# Substitutions in an antibody Fv modelled against a Flammeovirga DUF4911 protein

The target was a DUF4911 domain-containing protein from Flammeovirga, and the sequence used may represent one domain of it. Its binding site spanned helices, strands and loops, mixing hydrophobic patches with charged side chains. All structures and effects described here were predicted, and none came from a binding measurement.

Target sequence: MSIYHSLFDLMLGKWMLFHNKNYPSGKILKITTAWIDYLNTYQLSITIQQTEQESTLVRIPLEYDSEDYYIKLLRGSLGVLFDSKEELDEELVSQH

Starting Fv: VH: QVQLQQSGGGSVKPGGSLKLSCSASGFKISNYKMSWVRQTPEKRLEWVASMAYLDYTDYPDTVKGRFTISRDTVKNIVYLQMSSLRSEDTAMYYCVRSRVFGTYWGQGTTVTVSS VL: DVLLTQTPLSLPVSLGEQASISCRSSQSLLDSLGENDLEWYLQKPGQSPKLLIYKASNRFSGVPDRFSGSGSGTDFTLKISRVEAEDLGIYYCFQDYKLPYTFGGGTKLEIK

In silico complex, binder last:
């Protein structure tokens, strides 16, 4: 619960490259969770900044109890986290 | 060029300890999930440890409490400390880097646990 | 635990023929991003495993297009359209959707 929200603070400012290629890569600005009635589950919301003027809200419905989404990020299940844009860009070049 | 160079294997008696090393080049290990996977003499593959973001670690119950994954981000080396070794821990141990678009495997290091 | 069941255990084949290997998961591997968290590996004799397919259907860099992966949820298939001698070895499926991460038991592709 609250201890896991403080873990999200440690990820802010890191650069994320999602395992799903259709999701934008970029800097993590915000991570939130909420129960979504019509989905009957929790949703993880991540704000990803591509440029100084452009950001995208990525919404990920969770399959389990809300506390499992913290662990999914720590385990790298959703994507790879980099300390800088330069490191993310190097990974994109080396993999393509 | 991504490379994983392993060392530290050998033969030990049951109850003994070994520390495996995996020296990485071509990337910073702190940016990736690093794992250890073993292959038994019967050719079965088993995941045995992972270290992910913020040094978050996971182990299967079969090795939890006996194996410890760790890293030195200055030297860019991943370790597997193995303690209380049993005959069923006899295997080829691989260091593995995960991924966005795939995995890279080290060359493997043999661990033999026998009387 | 997620159990991955591969069939067949051994697949004898003539060079140039198609091969098909099945991997069935005891649980769905479809994640929250809409990807199936299943990989296929080939281990040739004397070598470490090499990734062929990630996220069920994506060929890893340098893998020939005669390899294709398909399936979703619990049932997955690896196909080799025209088997070559370099394709012989043991094929493994692998899931990293849920802990403990698990491999299938392997399928040995060998010459008739």
């Amino acid at each position: 619960m609250s201890i896991y929200h403080s873990l999200f603070d440690l990820m802010l400012g890191k650069w994320m490259l999602f395992h799903n290629k259709n999701y934008p890569s970029g800097k993590i600005l915000k991570i939130t969770t909420a129960w979504i009635d019509y989905l009957n589950t929790y949703q993880l919301s991540i704000t990803i900044q591509q440029t100084e003027q452009e950001s995208t809200l990525v919404r990920i419905p969770l399959e389990y109890d809300s506390e499992d989404y913290y662990i999914k990020l720590l385990r790298g299940s959703l994507g790879v986290l980099f300390d800088s844009k330069e490191e993310l860009d190097e990974e994109l070049v080396s993999q393509h | 060029q991504v490379q994983l160079q392993q060392s530290g294997g050998g033969s030990v008696k049951p109850g003994g300890s070994l520390k495996l090393s995996c020296s990485a080049s071509g990337f910073k290990i702190s940016n990736y999930k690093m794992s250890w996977v073993r292959q038994t003499p019967e050719k079965r593959l088993e995941w045995v440890a992972s270290m992910a973001y913020l040094d978050y670690t996971d182990y299967p119950d079969t090795v939890k409490g006996r194996f410890t994954i760790s890293r030195d981000t200055v030297k860019n080396i991943v370790y597997l400390q193995m303690s209380s070794l049993r005959s069923e821990d006899t295997a080829m141990y691989y260091c593995v880097r995960s991924r966005v678009f795939g995995t890279y495997w080290g060359q493997g290091t043999t661990v033999t646990v026998s009387s | 635990d997620v159990l991955l069941t591969q069939t067949p255990l051994s697949l004898p084949v003539s060079l140039g023929e198609q091969a098909s290997i099945s991997c069935r998961s005891s649980q769905s591997l479809l994640d929250s991003l809409g990807e199936n968290d299943l990989e296929w590996y080939l281990q040739k004799p004397g070598q470490s495993p090499k990734l062929l397919i990630y996220k069920a259907s994506n060929r890893f860099s340098g893998v020939p297009d005669r390899f294709s992966g398909s399936g979703s949820g619990t049932d997955f298939t690896l196909k080799i359209s025209r088997v070559e001698a370099e394709d012989l070895g043991i094929y493994y499926c692998f899931q990293d959707y849920k802990l403990p991460y698990t491999f299938g038991g392997g399928t040995k592709l060998e010459i008739k």

Residues are numbered sequentially along each chain, not by an antibody numbering scheme. Binder residues are labelled heavy or light, and all others belong to the target. Each mutant was made from the running best and compared with it.

## The heavy-chain loops

The first mutant carried heavy A52V in CDR-H2, where the alanine lay against the target's Arg75. With this substitution, the predicted affinity fell sharply. The mutant could not be placed on the target with confidence, so its contacts were unknown. One plausible reading was that the space beside Arg75 admitted a methyl group but not a branched side chain.

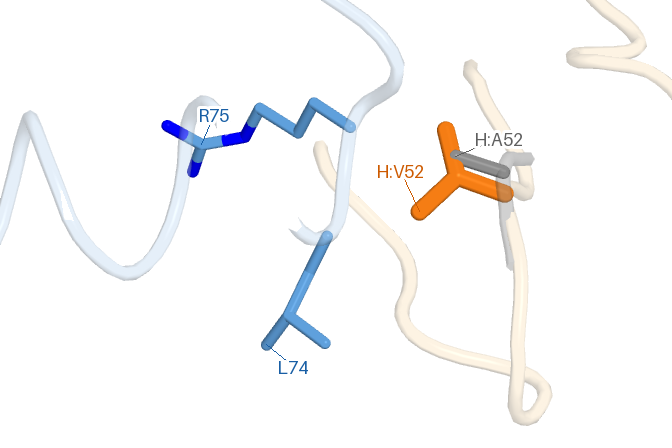
Heavy A52V beside Leu74 and Arg75, with the old side chain in gray, the new one in orange and target residues in blue. The close-ups each come from a single predicted structure, whose polar contacts are dashed; the text follows the consensus of the predictions, so the two can differ.

Heavy G102R replaced a CDR-H3 glycine that had no consistent contact with the target. Our model suggested that it had little effect on recognition. The arginine only grazed Glu91, Ser94 and Gln95, while heavy Lys28 no longer rested against Glu87. The added charge formed no salt bridge, which may explain why it brought no gain. The starting design remained the running best.

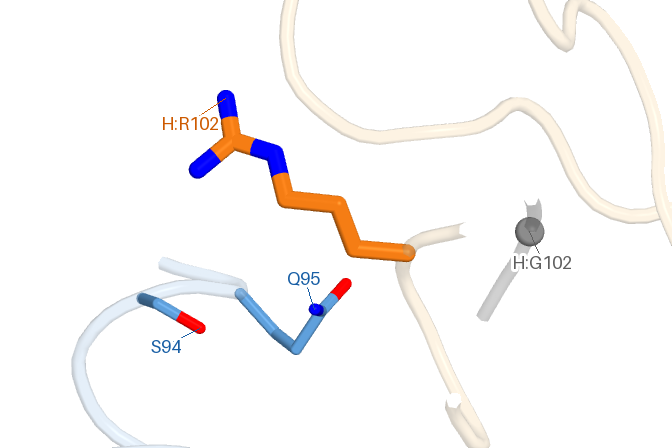
Heavy G102R with the target's Ser94 and Gln95.

In CDR-H1, heavy N31S shortened an asparagine that touched Phe82 and hydrogen-bonded to Glu87. The substitution left the Fv a stronger predicted binder, and it was carried forward. Serine kept the Phe82 contact but lost the hydrogen bond. That bond was evidently dispensable, although the contacts did not explain the improvement.

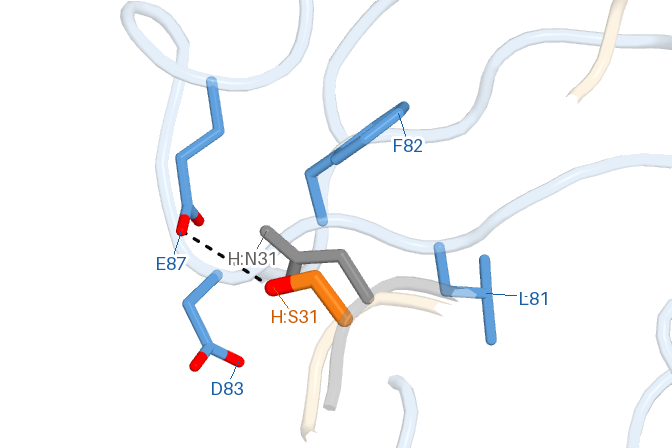
Heavy N31S with the target's Leu81, Phe82, Asp83 and Glu87.

Heavy Y53L altered a CDR-H2 tyrosine that contacted Met11, Lys14, Leu74 and Leu81 and shared a backbone hydrogen bond with Leu74. According to the prediction, it made the binder worse at holding the target, and it was set aside. Leucine preserved the backbone bond and the contacts with Leu74 and Leu81, but did not reach Met11 or Lys14. Heavy Leu54 gained Leu7, and light Leu33 lost its packing with Asn20. In this background, the smaller side chain may have covered the patch less fully.

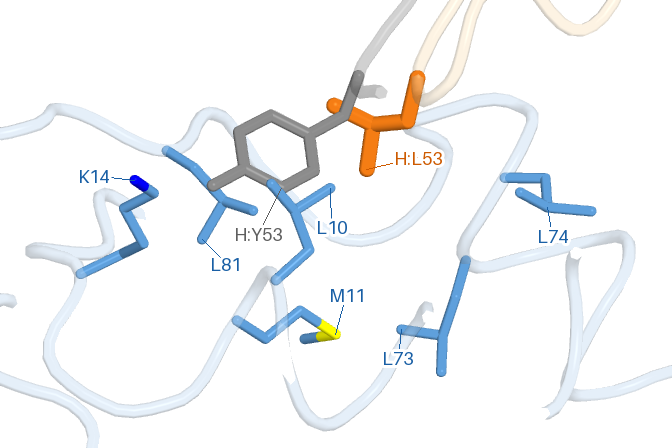
Heavy Y53L with the target's Leu10, Met11, Lys14, Leu73, Leu74 and Leu81.

Heavy V100P changed a CDR-H3 valine that sat against Leu17, His19 and Val80. For the binder carrying it, the modelled association was strongly disfavored relative to the running best. Proline retained only Val80, and the adjacent heavy Arg99 lost its contact and salt bridge with Glu91. Proline restricts the backbone, so it probably distorted the loop as well as covering less of the hydrophobic strand surface. The valine was kept.

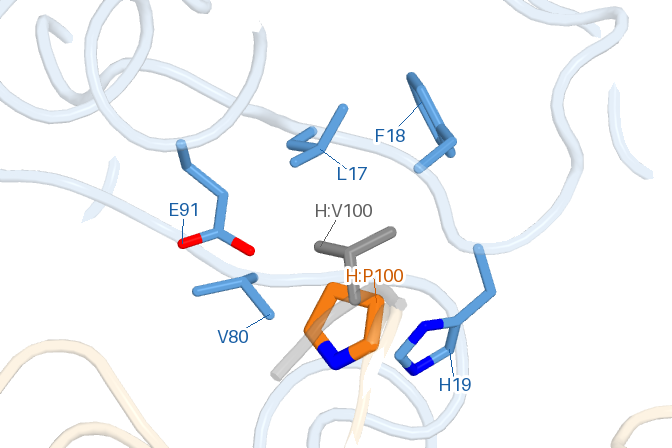
Heavy V100P with the target's Leu17, Phe18, His19, Val80 and Glu91.

## Near the target's C-terminus

Light S61G removed the side chain of a CDR-L2 serine that only brushed His96. With this substitution, the predicted affinity stayed about where it was, and the running best was unchanged. Glycine made no lasting contact, consistent with a peripheral position that contributed little.

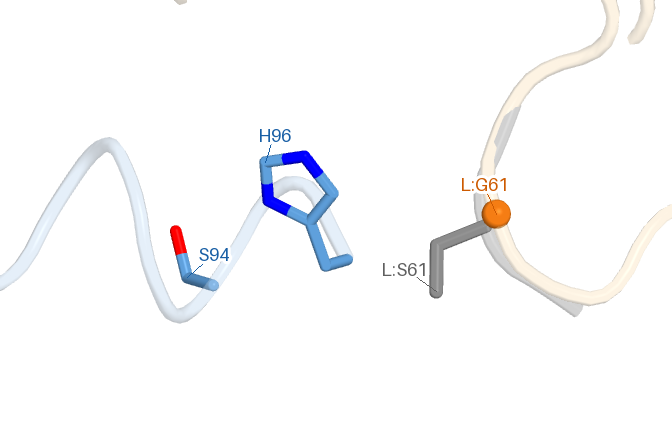
Light S61G with the target's Ser94 and His96.

Heavy R99G removed a CDR-H3 arginine that lay against Glu91, formed a salt bridge with it and hydrogen-bonded to Ser94. Our model suggested that the substitution enhanced recognition, and the mutant became the running best. Glycine itself made only faint contact with His19 and Val80. However, heavy Phe101 now reached Glu91, and light Lys98 gained a salt bridge with Glu63. The extra room or flexibility may have let the loop settle more favorably, outweighing the lost polar interactions.

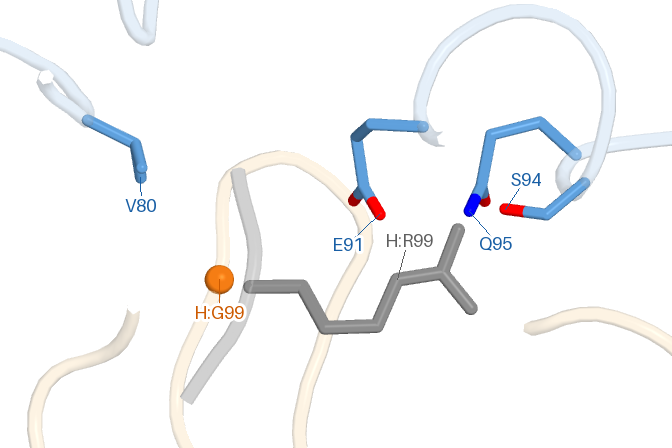
Heavy R99G with the target's Val80, Glu91, Ser94 and Gln95.

## The light chain near Glu63

Light Y97F deleted the hydroxyl of a CDR-L3 tyrosine that both leaned on Glu63 and hydrogen-bonded to it. The substitution left the Fv an about equally good binder in the prediction, and it was not adopted. Phenylalanine maintained the ring contact, while the hydrogen bond and the light Lys98 salt bridge with Glu63 disappeared. These polar contacts may have been worth little because water competes well for a surface carboxylate.

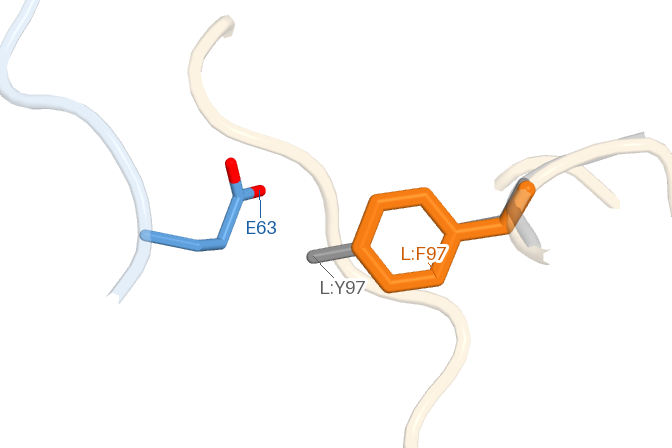
Light Y97F with the target's Glu63.

Light S32T added a methyl group to a CDR-L1 serine that hydrogen-bonded to the backbone of Pro61. According to the prediction, the binder was no better or worse at holding the target, so serine stayed. Threonine lacked that bond and only skimmed Tyr23, Ile60, Pro61, Glu63 and Leu78, and light Leu33 lost contact with Phe18. The hydrogen bond therefore appeared unnecessary.

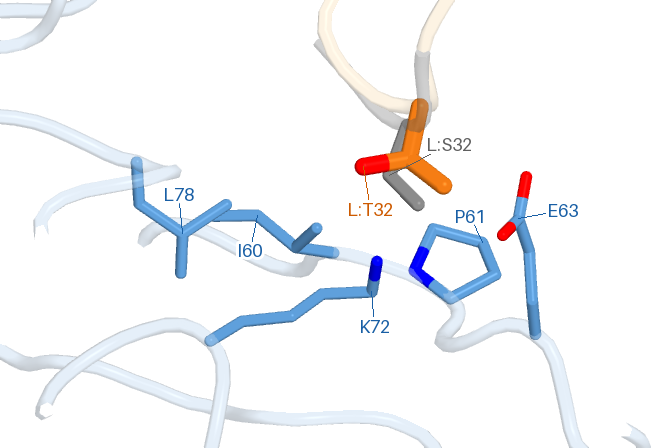
Light S32T with the target's Ile60, Pro61, Glu63, Lys72 and Leu78.

## CDR-H2 and other loops around Leu74 and Arg75

Heavy D58Y replaced a CDR-H2 aspartate that rested against Arg75 and formed a salt bridge with it. For the binder carrying this substitution, the computed association was disfavored, and the aspartate was retained. Tyrosine still touched Arg75 but could not pair with its charge. Heavy Lys33 also lost its hydrogen bond to the Arg75 backbone, and light Tyr97 and Lys98 lost their polar links to Glu63. Light Ser32 gained hydrogen bonds to Glu63 and heavy Tyr32 gained Val80, but these did not compensate. The likeliest inference was that Arg75, surrounded by binder residues, needed an acidic partner.

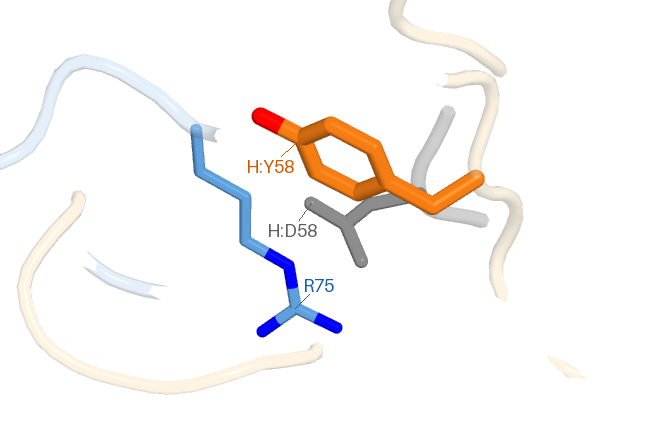
Heavy D58Y with the target's Arg75.

Heavy L54A trimmed a CDR-H2 leucine that contacted Leu10 and Leu74. With this substitution, the predicted affinity was essentially unchanged, and the running best stood. Alanine made only marginal contact with the same residues. Heavy Tyr32 gained Val80, and the salt bridge between light Lys98 and Glu63 was lost. Despite its hydrophobic partners, the leucine seemed to add little in this background.

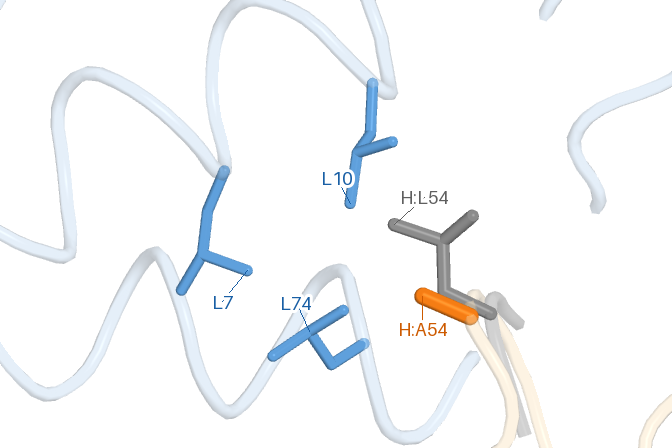
Heavy L54A with the target's Leu7, Leu10 and Leu74.

The next mutant combined heavy Y53L with light E35L in CDR-L1. The tyrosine at this stage contacted Lys14, Leu74 and Leu81 and kept its backbone bond to Leu74, while the glutamate touched Asn20 and hydrogen-bonded to it. Our model suggested that the pair enhanced recognition, and both were carried forward.

Heavy Leu53 kept the backbone bond and nestled among Leu7, Leu10, Leu74 and Leu81. Light Leu35 gave up the hydrogen bond but lay against both His19 and Asn20. Elsewhere, heavy Tyr32 gained Val80, heavy Leu54 gained Ser6 and heavy Arg97 formed a salt bridge with Glu91. Light Leu33 lost Phe18, and light Lys98 lost its pairing with Glu63. Better nonpolar packing at the two sites was a plausible cause. Heavy Y53L alone had been unfavorable, but that was before heavy R99G, and light E35L was never tested alone, so neither could be credited individually.

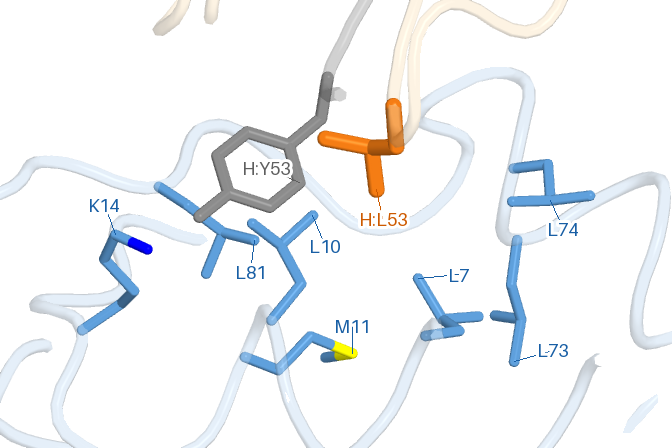
Heavy Y53L with the target's Leu7, Leu10, Met11, Lys14, Leu73, Leu74 and Leu81.

Heavy Y56M in CDR-H2 was then paired with heavy G99Y in CDR-H3. The tyrosine at position 56 covered Ile71, Leu74 and Arg75, whereas the glycine scarcely met His19 and Val80. The two substitutions left the Fv a much weaker predicted binder and were discarded. Methionine kept the same partners, and the new tyrosine contacted His19 and Gly76 and hydrogen-bonded to the Arg75 backbone. Heavy Ser31 regained Phe82, but heavy Leu53 lost Leu7 and Leu10, and heavy Leu54 lost Ser6. Bulk at position 99 may have shifted the binder, in keeping with the earlier preference for glycine over arginine. Loss of the ring at position 56 could also have been responsible.

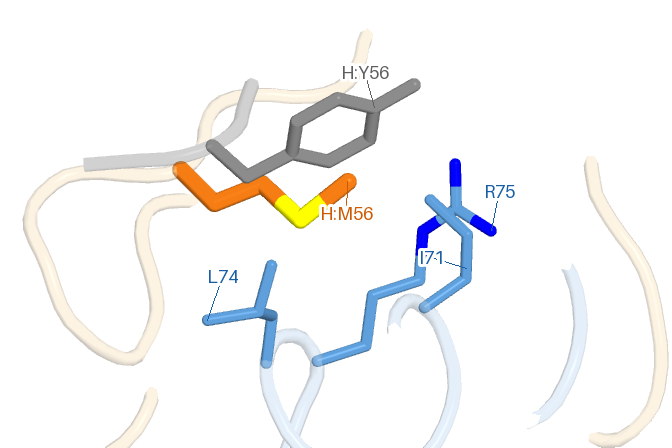
Heavy Y56M with the target's Ile71, Leu74 and Arg75.

## CDR-H1, CDR-H3 and CDR-L1

Heavy Y32V in CDR-H1 was introduced together with heavy Y104D in CDR-H3. Heavy Tyr32 lay across Val80 and Phe82 and hydrogen-bonded to Glu91, while heavy Tyr104 only brushed Gln95. According to the prediction, the pair made the binder far worse at holding the target, and neither was kept. Valine retained just a slight contact with Val80, and aspartate had no stable partner. Heavy Phe101 lost Glu91 and Leu92, and light Lys98 lost a salt bridge with Asp65, although heavy Val100 gained a backbone hydrogen bond to His19. The loss of heavy Tyr32 offered the simpler explanation, but the aspartate might also have unsettled CDR-H3.

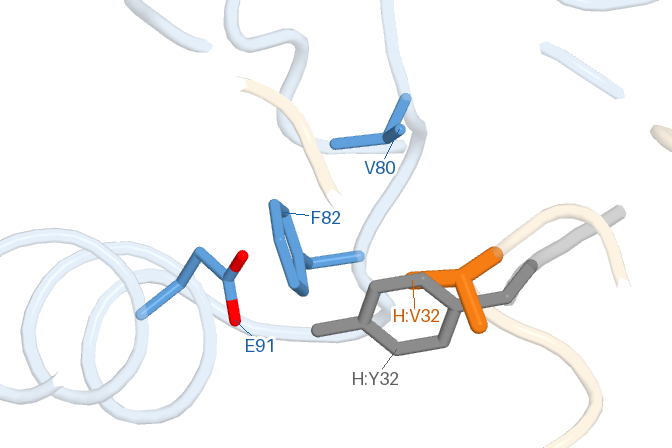
Heavy Y32V with the target's Val80, Phe82 and Glu91.

Light S32W enlarged the CDR-L1 serine, which by now only grazed Ile60, Pro61 and Glu63. For the binder carrying it, the modelled association was on par with the running best, which was retained. Tryptophan spread over Ile60, Leu62, Glu63, Tyr69, Lys72, Leu73 and Leu78 and hydrogen-bonded to Ser77. Meanwhile, light Leu33 lost Tyr23, and light Tyr97 no longer rested on Glu63. These losses may have offset the broader contact.

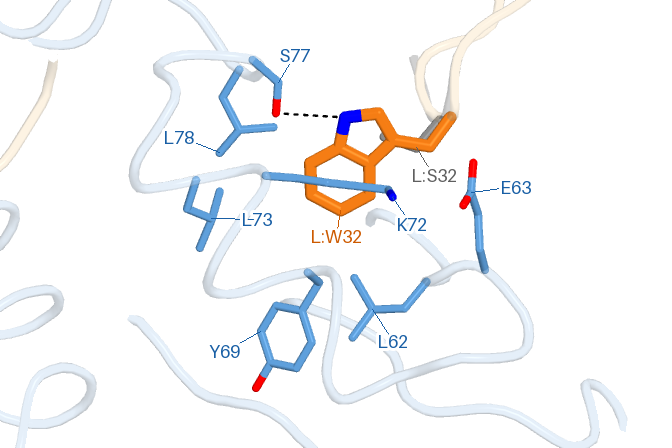
Light S32W with the target's Leu62, Glu63, Tyr69, Lys72, Leu73, Ser77 and Leu78.

## The whole interface

The best design overall carried heavy N31S, Y53L and R99G together with light E35L. Its predicted binding was far better than that of the starting Fv, and its interface was modelled with confidence.

Final Fv: VH: QVQLQQSGGGSVKPGGSLKLSCSASGFKISSYKMSWVRQTPEKRLEWVASMALLDYTDYPDTVKGRFTISRDTVKNIVYLQMSSLRSEDTAMYYCVRSGVFGTYWGQGTTVTVSS VL: DVLLTQTPLSLPVSLGEQASISCRSSQSLLDSLGLNDLEWYLQKPGQSPKLLIYKASNRFSGVPDRFSGSGSGTDFTLKISRVEAEDLGIYYCFQDYKLPYTFGGGTKLEIK

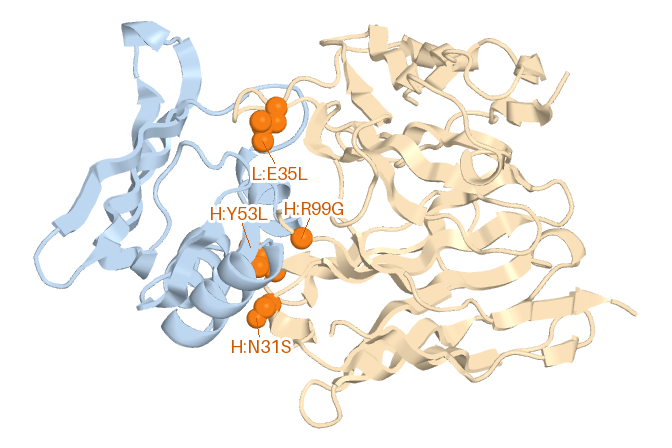
The whole final complex, with the target in pale blue, the binder in pale orange and side chains that differ from the start as orange spheres.

Around the target's Arg75, the predictions favored a small residue at heavy 52 and an acidic one at heavy 58. On the hydrophobic strand surface, they favored valine over proline at heavy 100, and small residues did better nearby, with serine at heavy 31 and glycine at heavy 99. Tyrosines at heavy 32 and 56 appeared worth keeping, although each was replaced only within a pair. Leucine at heavy 53, in the patch around Leu10 and Leu74, and at light 35, against His19 and Asn20, was favored as a combination. Heavy Phe101 and light Leu33 supplied further hydrophobic contact but were never varied.

The predictions argued against added bulk at heavy 52 and probably heavy 99, proline at heavy 100, and removal of the charge facing Arg75. They were largely indifferent to the substitutions tried at heavy 54 and 102 and light 32, 61 and 97. Overall, they favored close nonpolar fit and an acidic partner for Arg75 over simply adding contacts or preserving every hydrogen bond.